# Designing a minibinder for the ATP synthase epsilon chain

Our target is the ATP synthase epsilon chain from Pseudomonadota.

Target sequence: MRLRLTSLGEVLIDAEVKSVRAEDGSGAFGILPRHVDFLTALSVGVLTWHDTDNTAHHCAVRGGVLTVNDGDVAVATREGVVDDDLNHLESTVLASFRSRDEEEQKARLGGHQLGLRVAREILRYLNPGRGGLP

Starting binder: GKIRKNDDELSLLAIILEGKKYSKKMKILIADFIKRLIKEEDVSIIVSDPERAAKLYEVAQYNPDIEVKKNEDGSFVFSLKN

Predicted structure:
């Protein structure tokens, strides 16, 4: 399974992987080989993947779009930080990302989690019997 | 409705589309995502990057409710049909 992770203007990861774990507005989810075609908007969170040696890798993402197309995973994010120190990502980097999103939402007259609502609708379309499952 | 420039969600989606050939089924899902983005924002969205706008325009054709207008400056405006 191929993972391609791109920030605005830069490819961060392009590698063969065994699994990907991500978070959208409905919660955490996992992607394994032969996953059905899928599209979702990512929350501020940590993207985790296991390489072919079964080593875990992490990237903090500031929102984004994730697709699964014919078993390959593509992610585009506003901002990504790859780090082996998961505690640093979860404690420091995500807090910074959430603060930046709050500042941008205040600059817009309406704050919204558009990706959350759209992701939930897409999941219902792809998995009609599972409405809103993590 | 309201016009919003440089929508990051559409820009990210255009980046996704640059690297892959997508099935017709997947393009329909992406177009539905674009429609819902416009509808929930109650806005028209301007995409100024010509390469990104062209990718999004092609996919938007898979949803008949999306109207795309090319401006004289080369930007594209995405909105819902009346």

Every structure and outcome we discuss comes from prediction rather than measurement.

## Round 1

Predicted affinity for the p.Lys2Glu/p.Leu12Val/p.Leu13Tyr variant falls sharply against the starting binder, which remains our template, the best design so far. The model cannot place this variant reliably, so look at what is replaced. Leu12, in the binder's first helix, rests against the target's Leu8, Gly64, Ala76, Thr77 and Arg78, and valine may be too short for that patch. Its neighbour Leu13 only grazes the target, and Lys2 makes no lasting contact.

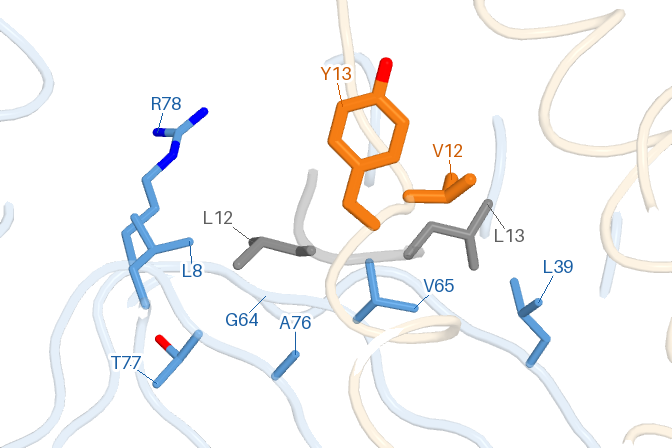
Here are p.Leu12Val and p.Leu13Tyr laid onto the earlier pose, with old side chains gray, new ones orange, and target residues, including Val65, Ala76 and Arg78, blue. Throughout, dashed lines are the polar contacts of just the one model drawn; only those that persist from model to model count as bonds in the text.

## Round 2

By the model's reckoning, p.Glu9Asp/p.Leu12Asn/p.Glu40Trp is a weaker binder than the template. The pose moves, and the salt bridges from binder positions 9 and 40 to the target's Arg78 and Arg117 disappear. Asn12 hydrogen-bonds to the backbone of target Ala76 but covers less surface than leucine, probably a poor exchange.

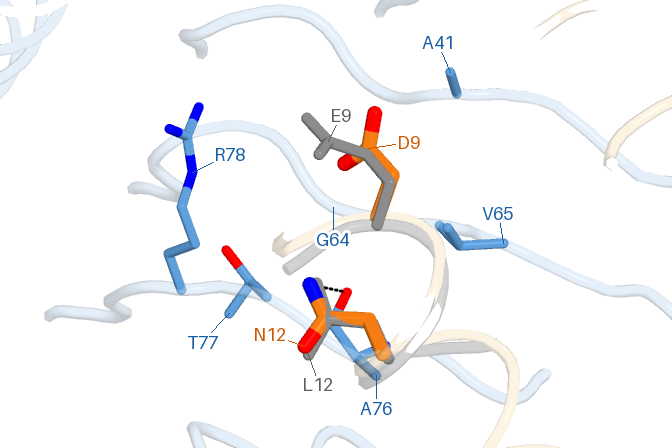
We see p.Leu12Asn and p.Glu9Asp near target Val65, Ala76 and Arg78, with the old binder laid onto the new pose.

## Round 3

The binder bearing p.Tyr22Pro/p.Phe76Met is predicted to outperform the template, and replaces it. Tyr22, in the loop between the binder's helices, had hydrogen-bonded to target Thr67, whereas proline just brushes Asn69. But the binder's Ser23 now hydrogen-bonds to Asn69, and its Lys25 meets target Asp37. Proline may settle the loop into a useful shape, though we cannot exclude an indirect effect from Met76, away from the interface.

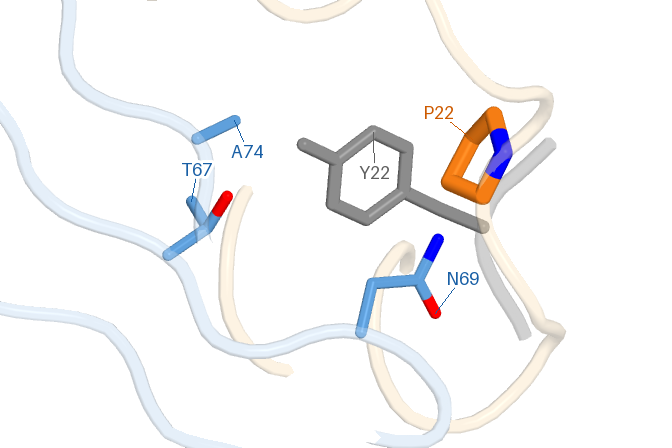
This is p.Tyr22Pro beside target Thr67, Asn69 and Ala74.

## Round 4

If the binder takes on p.Glu9Asn/p.Leu29Ile/p.Ile30Met, its engagement with the target will likely be enhanced, so we carry all three forward. In the second helix, Ile29 keeps leucine's contact with target Asp37, while Met30 only skims Leu39 and Thr67. Asn9 touches target Val65 more lightly than glutamate now does in the template. These contacts do not explain the gain.

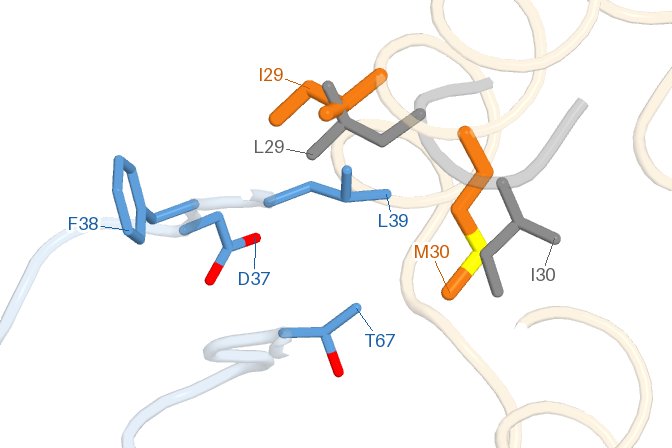
Here p.Leu29Ile and p.Ile30Met appear with target Asp37, Phe38, Leu39 and Thr67.

## Round 5

Predicted affinity for p.Leu12Thr/p.Lys25Leu/p.Met26Gln drops steeply, with no dependable pose, and the template stays. Threonine shortens the side chain at 12, and leucine removes a positive charge beside target Asp37. Glutamine puts a polar amide where Met26 lay across the target's Asp37, Phe38, Thr67 and Asn69. Any of these could be costly.

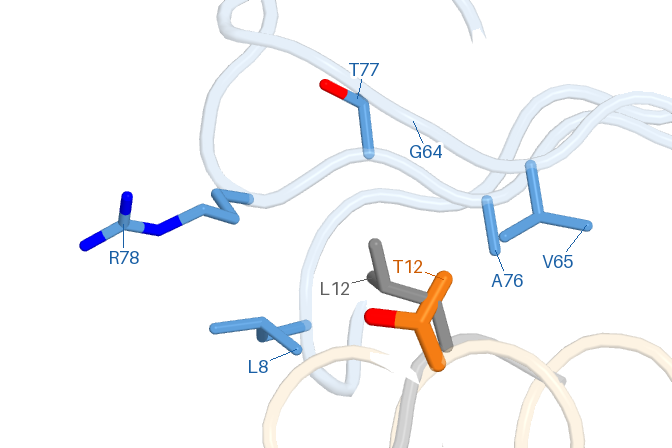
We see p.Leu12Thr laid onto the earlier pose, among target Gly64, Val65, Ala76 and Thr77.

## Round 6

The model rates p.Leu12Ile/p.Lys21His/p.Glu40Lys a much weaker binder than the template. In a shifted pose, Ile12 keeps the target's Gly64, Val65 and Ala76 but loses Thr77, hinting that shape matters as well as hydrophobicity. His21 lacks the backbone hydrogen bond that Lys21 made to target Asn69. Position 40 has no stable contact before or after.

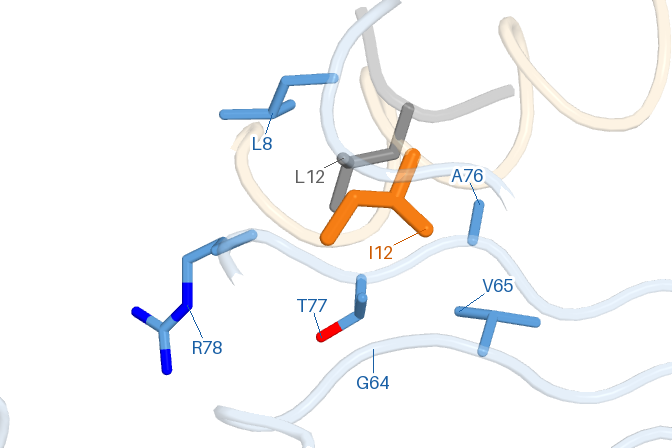
This is p.Leu12Ile with target Gly64, Val65, Ala76 and Thr77.

## Round 7

The binder bearing p.Ile15Phe/p.Phe33Tyr/p.Glu41Gly outperforms the template in the prediction and takes its place. The pose adjusts, and first-helix position 15 trades the target's Thr6 and Ala76 for Leu8 and Gly9, where a broad ring may sit comfortably. Tyr33 preserves the aromatic contact with target Leu39 and Val65, while position 41 stays out of steady contact. We cannot divide the credit.

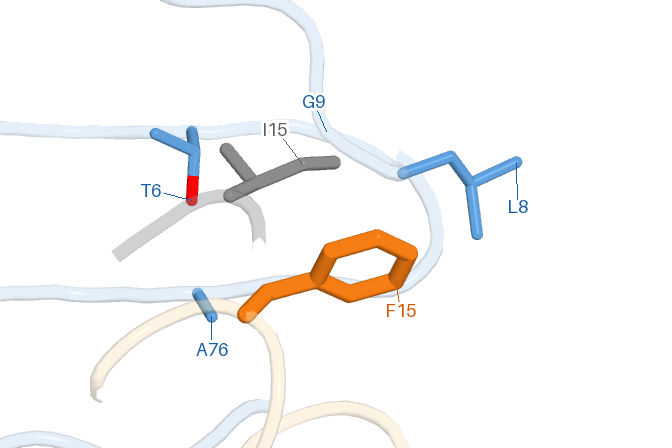
Here is p.Ile15Phe beside target Thr6, Leu8, Gly9 and Ala76.

## Round 8

With p.Leu13Ile/p.Phe15His/p.Pro22Ser, engagement will likely be badly impaired, so we keep the template. Ile13 leans on target Val65 and Ser22 still brushes Asn69, but His15 retains only Leu8. Elsewhere, the binder's Leu12 loses Arg78, Ile16 loses Thr67, and Lys20 loses its hydrogen bond to the Asn69 backbone. Asn9 gains Val65, apparently too little to offset that loosening.

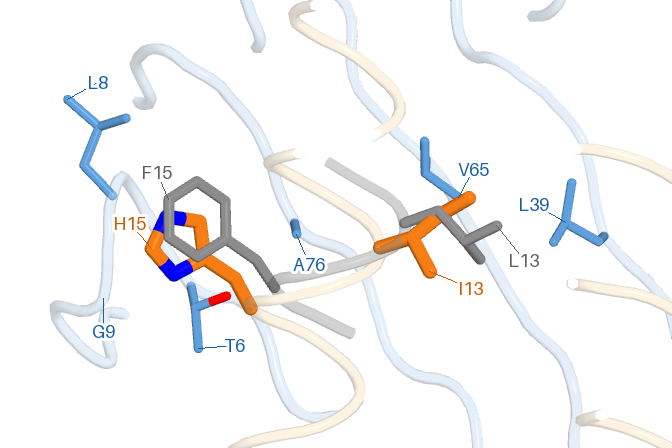
We see p.Phe15His and p.Leu13Ile with target Leu8, Gly9, Leu39 and Val65.

## Round 9

Predicted affinity for p.Ser23Arg/p.Met26Asp plunges, and no convincing complex emerges. In the template, which we retain, Ser23 hydrogen-bonds to the target's Asp37 and Asn69. Arginine may be too bulky there, while aspartate at 26 would replace a flexible nonpolar chain with a negative charge near that same Asp37.

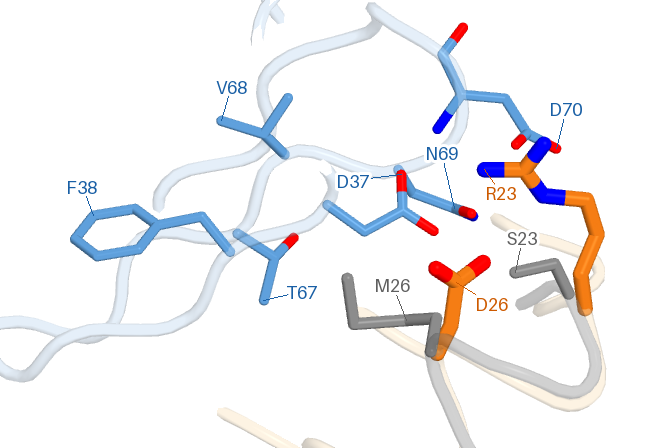
Here p.Ser23Arg and p.Met26Asp are laid onto the earlier pose, near target Asp37, Thr67, Asn69 and Asp70.

## Round 10

By the model's reckoning, p.Asp8Met/p.Phe15Glu/p.Ser23Val is a stronger binder, and it becomes the template. Glu15 hydrogen-bonds to the target's Thr6 and the Gly9 backbone while lying against Leu8 and Ala76, so both its carboxylate and its carbon stem seem useful. Met8 keeps contact with target Arg78, giving up salt bridges to Arg78 and Arg108 but also escaping the like charge of Glu104.

In the binder's loop, Val23 bonds through its backbone to target Asn69 and touches Asp70. Nearby, the binder's Met26 exchanges Asp37 for Leu39. Glu15 is an attractive explanation, but nothing here isolates it.

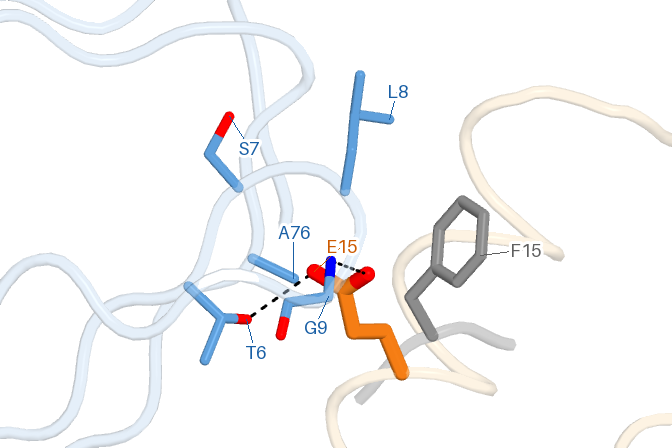
This is p.Phe15Glu with target Thr6, Leu8, Gly9 and Ala76.

## Round 11

The binder bearing p.Glu15Gln/p.Glu40Lys is predicted to fall far short of the template, and finds no reliable pose. Glutamine is about glutamate's size, but its neutral amide may be a poorer partner for the target's Thr6 and Gly9. The charge reversal at binder position 40 could also matter, even without a steady contact there.

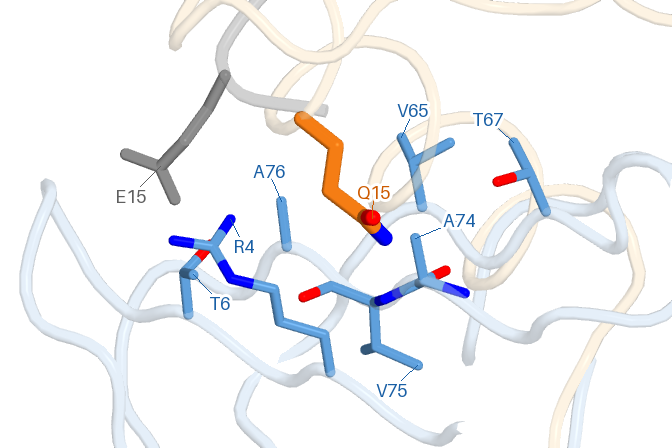
We see p.Glu15Gln laid onto the earlier pose, with target residues including Thr6 and Ala76.

## Round 12

If the binder takes on p.Val23Thr/p.Glu40Leu, we expect severely impaired engagement, so the template stands. The pose shifts, Thr23 loses valine's contacts with target Asn69 and Asp70, and the binder's Lys25 leaves Asp37. Leu40 finds no partner. Threonine resembles valine in shape, so its hydroxyl, or an indirect effect from position 40, may be unsettling the loop.

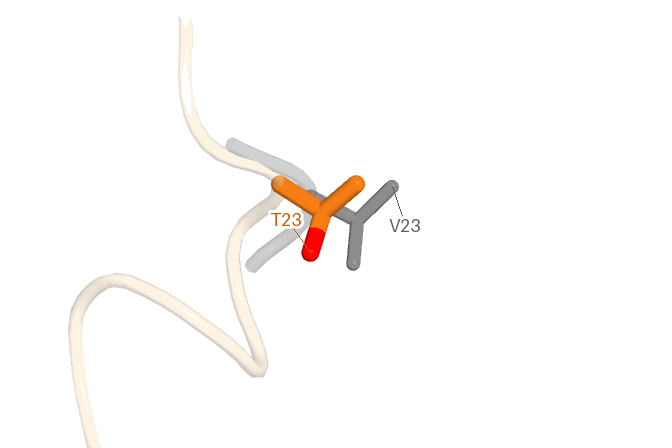
Here is p.Val23Thr, with the old binder laid onto the new pose and no target residue near enough to draw.

## Round 13

Predicted affinity for p.Lys2Arg/p.Lys21Arg stays about the same, and we leave the template unchanged. Both mutations conserve charge. Binder position 2 still has no lasting contact, and Arg21 keeps the bond to target Asn69. That bond uses the binder's backbone, which may explain why a similar side chain serves equally well.

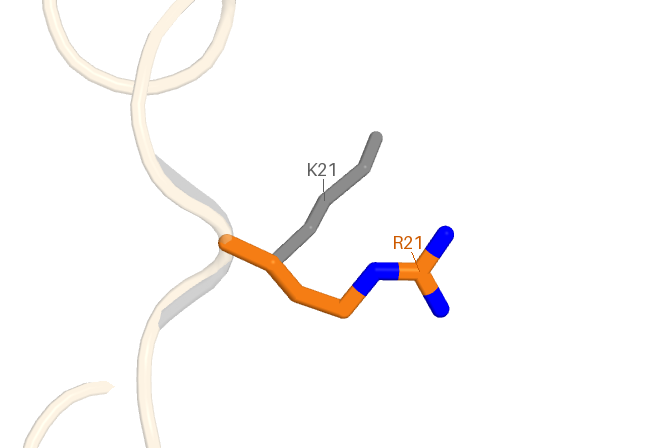
This is p.Lys21Arg, with no target residue close enough to show.

## Round 14

The model judges p.Met8Asp/p.Pro22Leu/p.Val23Ser a far weaker binder than the template. Asp8 recovers its salt bridges, along with its proximity to target Glu104. Ser23 again hydrogen-bonds to the target's Asp37 and Asn69, and Leu22 rests on Asn69. However, the binder's Lys20 loses its bond to the Asn69 backbone, and Met26 moves from Leu39 to Asp37 and Phe38.

Asp8 and Ser23 both served in earlier templates, so losing proline is a reasonable suspect. Notice that extra polar contacts need not improve the prediction.

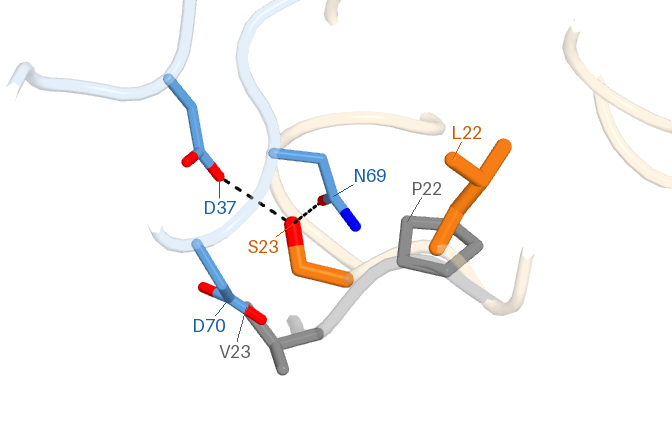
We see p.Val23Ser and p.Pro22Leu beside target Asp37, Asn69 and Asp70.

## Round 15

The binder bearing p.Lys2Glu/p.Lys25Gln/p.Glu40Lys is predicted to underperform the template by a wide margin, and cannot be placed with confidence. Of the three original residues, only Lys25 steadily touches the target, at Asp37. Neutral glutamine would forfeit any charge attraction there, although the two charge reversals cloud that reading.

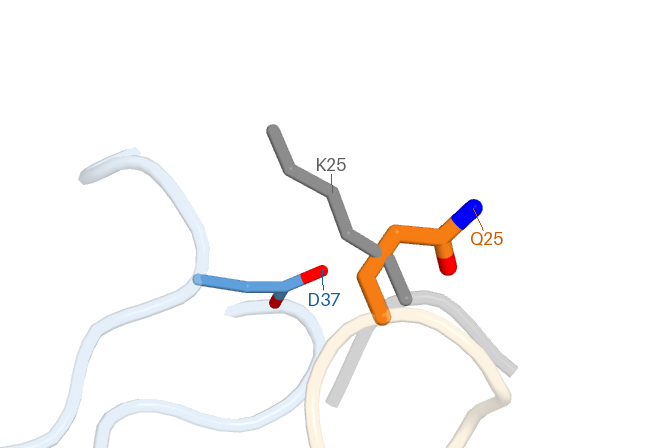
Here is p.Lys25Gln laid onto the earlier pose, beside target Asp37.

## Round 16

With p.Met8Trp/p.Gly19Glu/p.Tyr33Met, engagement will likely be greatly impaired, and the pose is uncertain, so these mutations go no further. Tryptophan may crowd target Arg78. Glutamate could strain the binder's loop at Gly19, which only grazes target Arg4, and methionine removes the ring that lay against the target's Leu39 and Val65.

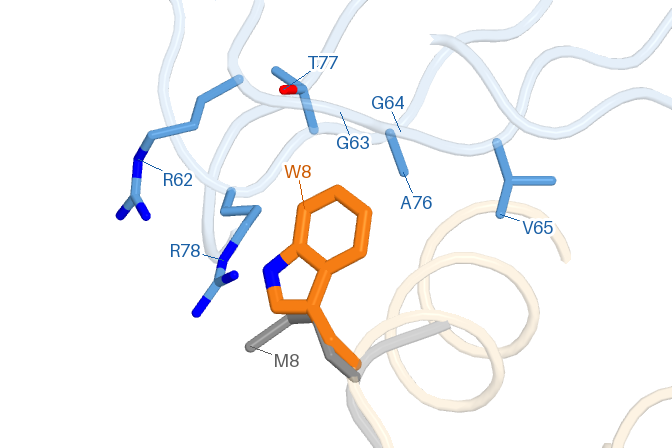
This is p.Met8Trp laid onto the earlier pose, near target Arg62, Gly64 and Arg78.

## Round 17

Predicted affinity for p.Glu15Pro/p.Met26Tyr/p.Glu40Asp falls far below the template's, again without a trustworthy pose. Proline removes Glu15's hydrogen-bonding group and may distort the binder's first helix. Tyrosine may be too large and rigid for Met26's place against target Leu39, Thr67 and Asn69. Aspartate shortens a side chain with no regular target partner.

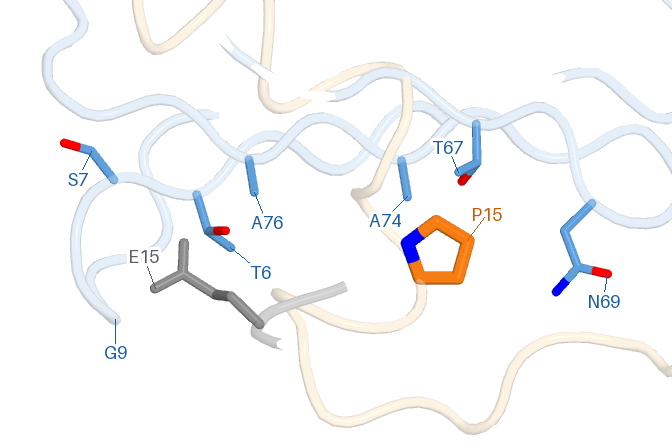
We see p.Glu15Pro laid onto the earlier pose, with target Thr6, Gly9 and Ala76.

## The final design

Our best design is the template from round 10, which accumulates the mutations of rounds 3, 4, 7 and 10. It is predicted to bind far better than the starting binder, with a confidently modelled interface.

Final sequence: GKIRKNDMNLSLLAEILEGKKPVKKMKIIMADYIKRLIKEGDVSIIVSDPERAAKLYEVAQYNPDIEVKKNEDGSMVFSLKN

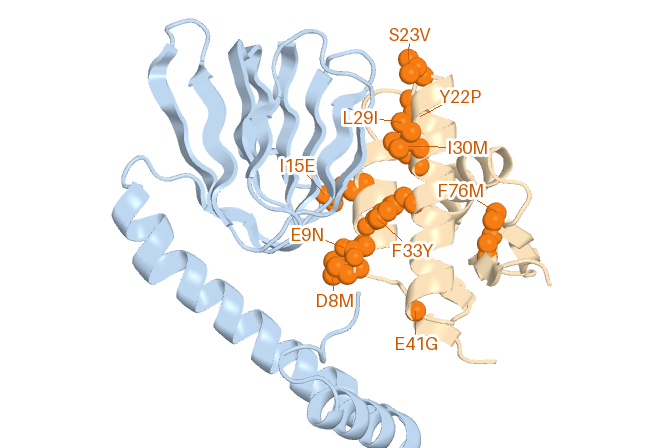
The whole final complex shows the target in pale blue, the binder in pale orange, and side chains that differ from the start as orange spheres.

So what does this target want? Mutations always came in groups, which makes each preference an inference.

In the binder's first helix, the predictions favor nonpolar side chains against the target's strands: Leu12 over Gly64, Val65, Ala76 and Thr77, and Ile16, never mutated, over Val65, Thr67, Ala74 and Ala76. Every variant replacing Leu12 fares worse. Beside them, they favor Met8 against target Arg78, and Glu15 to hydrogen-bond with Thr6 and Gly9. Isoleucine and phenylalanine also serve at 15, whereas histidine, glutamine and proline appear only in poorer designs.

In the binder's loop, they favor Pro22 and a shape that lets positions 20, 21 and 23 hydrogen-bond with target Asn69, with Lys20 also forming a salt bridge to Asp72. Lysine or arginine suits 21, and valine suits 23.

In the second helix, they favor positive Lys25 beside target Asp37, flexible nonpolar Met26 against Leu39, Thr67 and Asn69, and an aromatic ring at 33 over Leu39 and Val65. They argue against shorter or beta-branched residues at 12, polar or bulky ones at 26, and neutralizing 25. Finally, they favor leaving the binder's Glu40 alone: every variant that changes it does worse, although it has no steady contact in the final complex.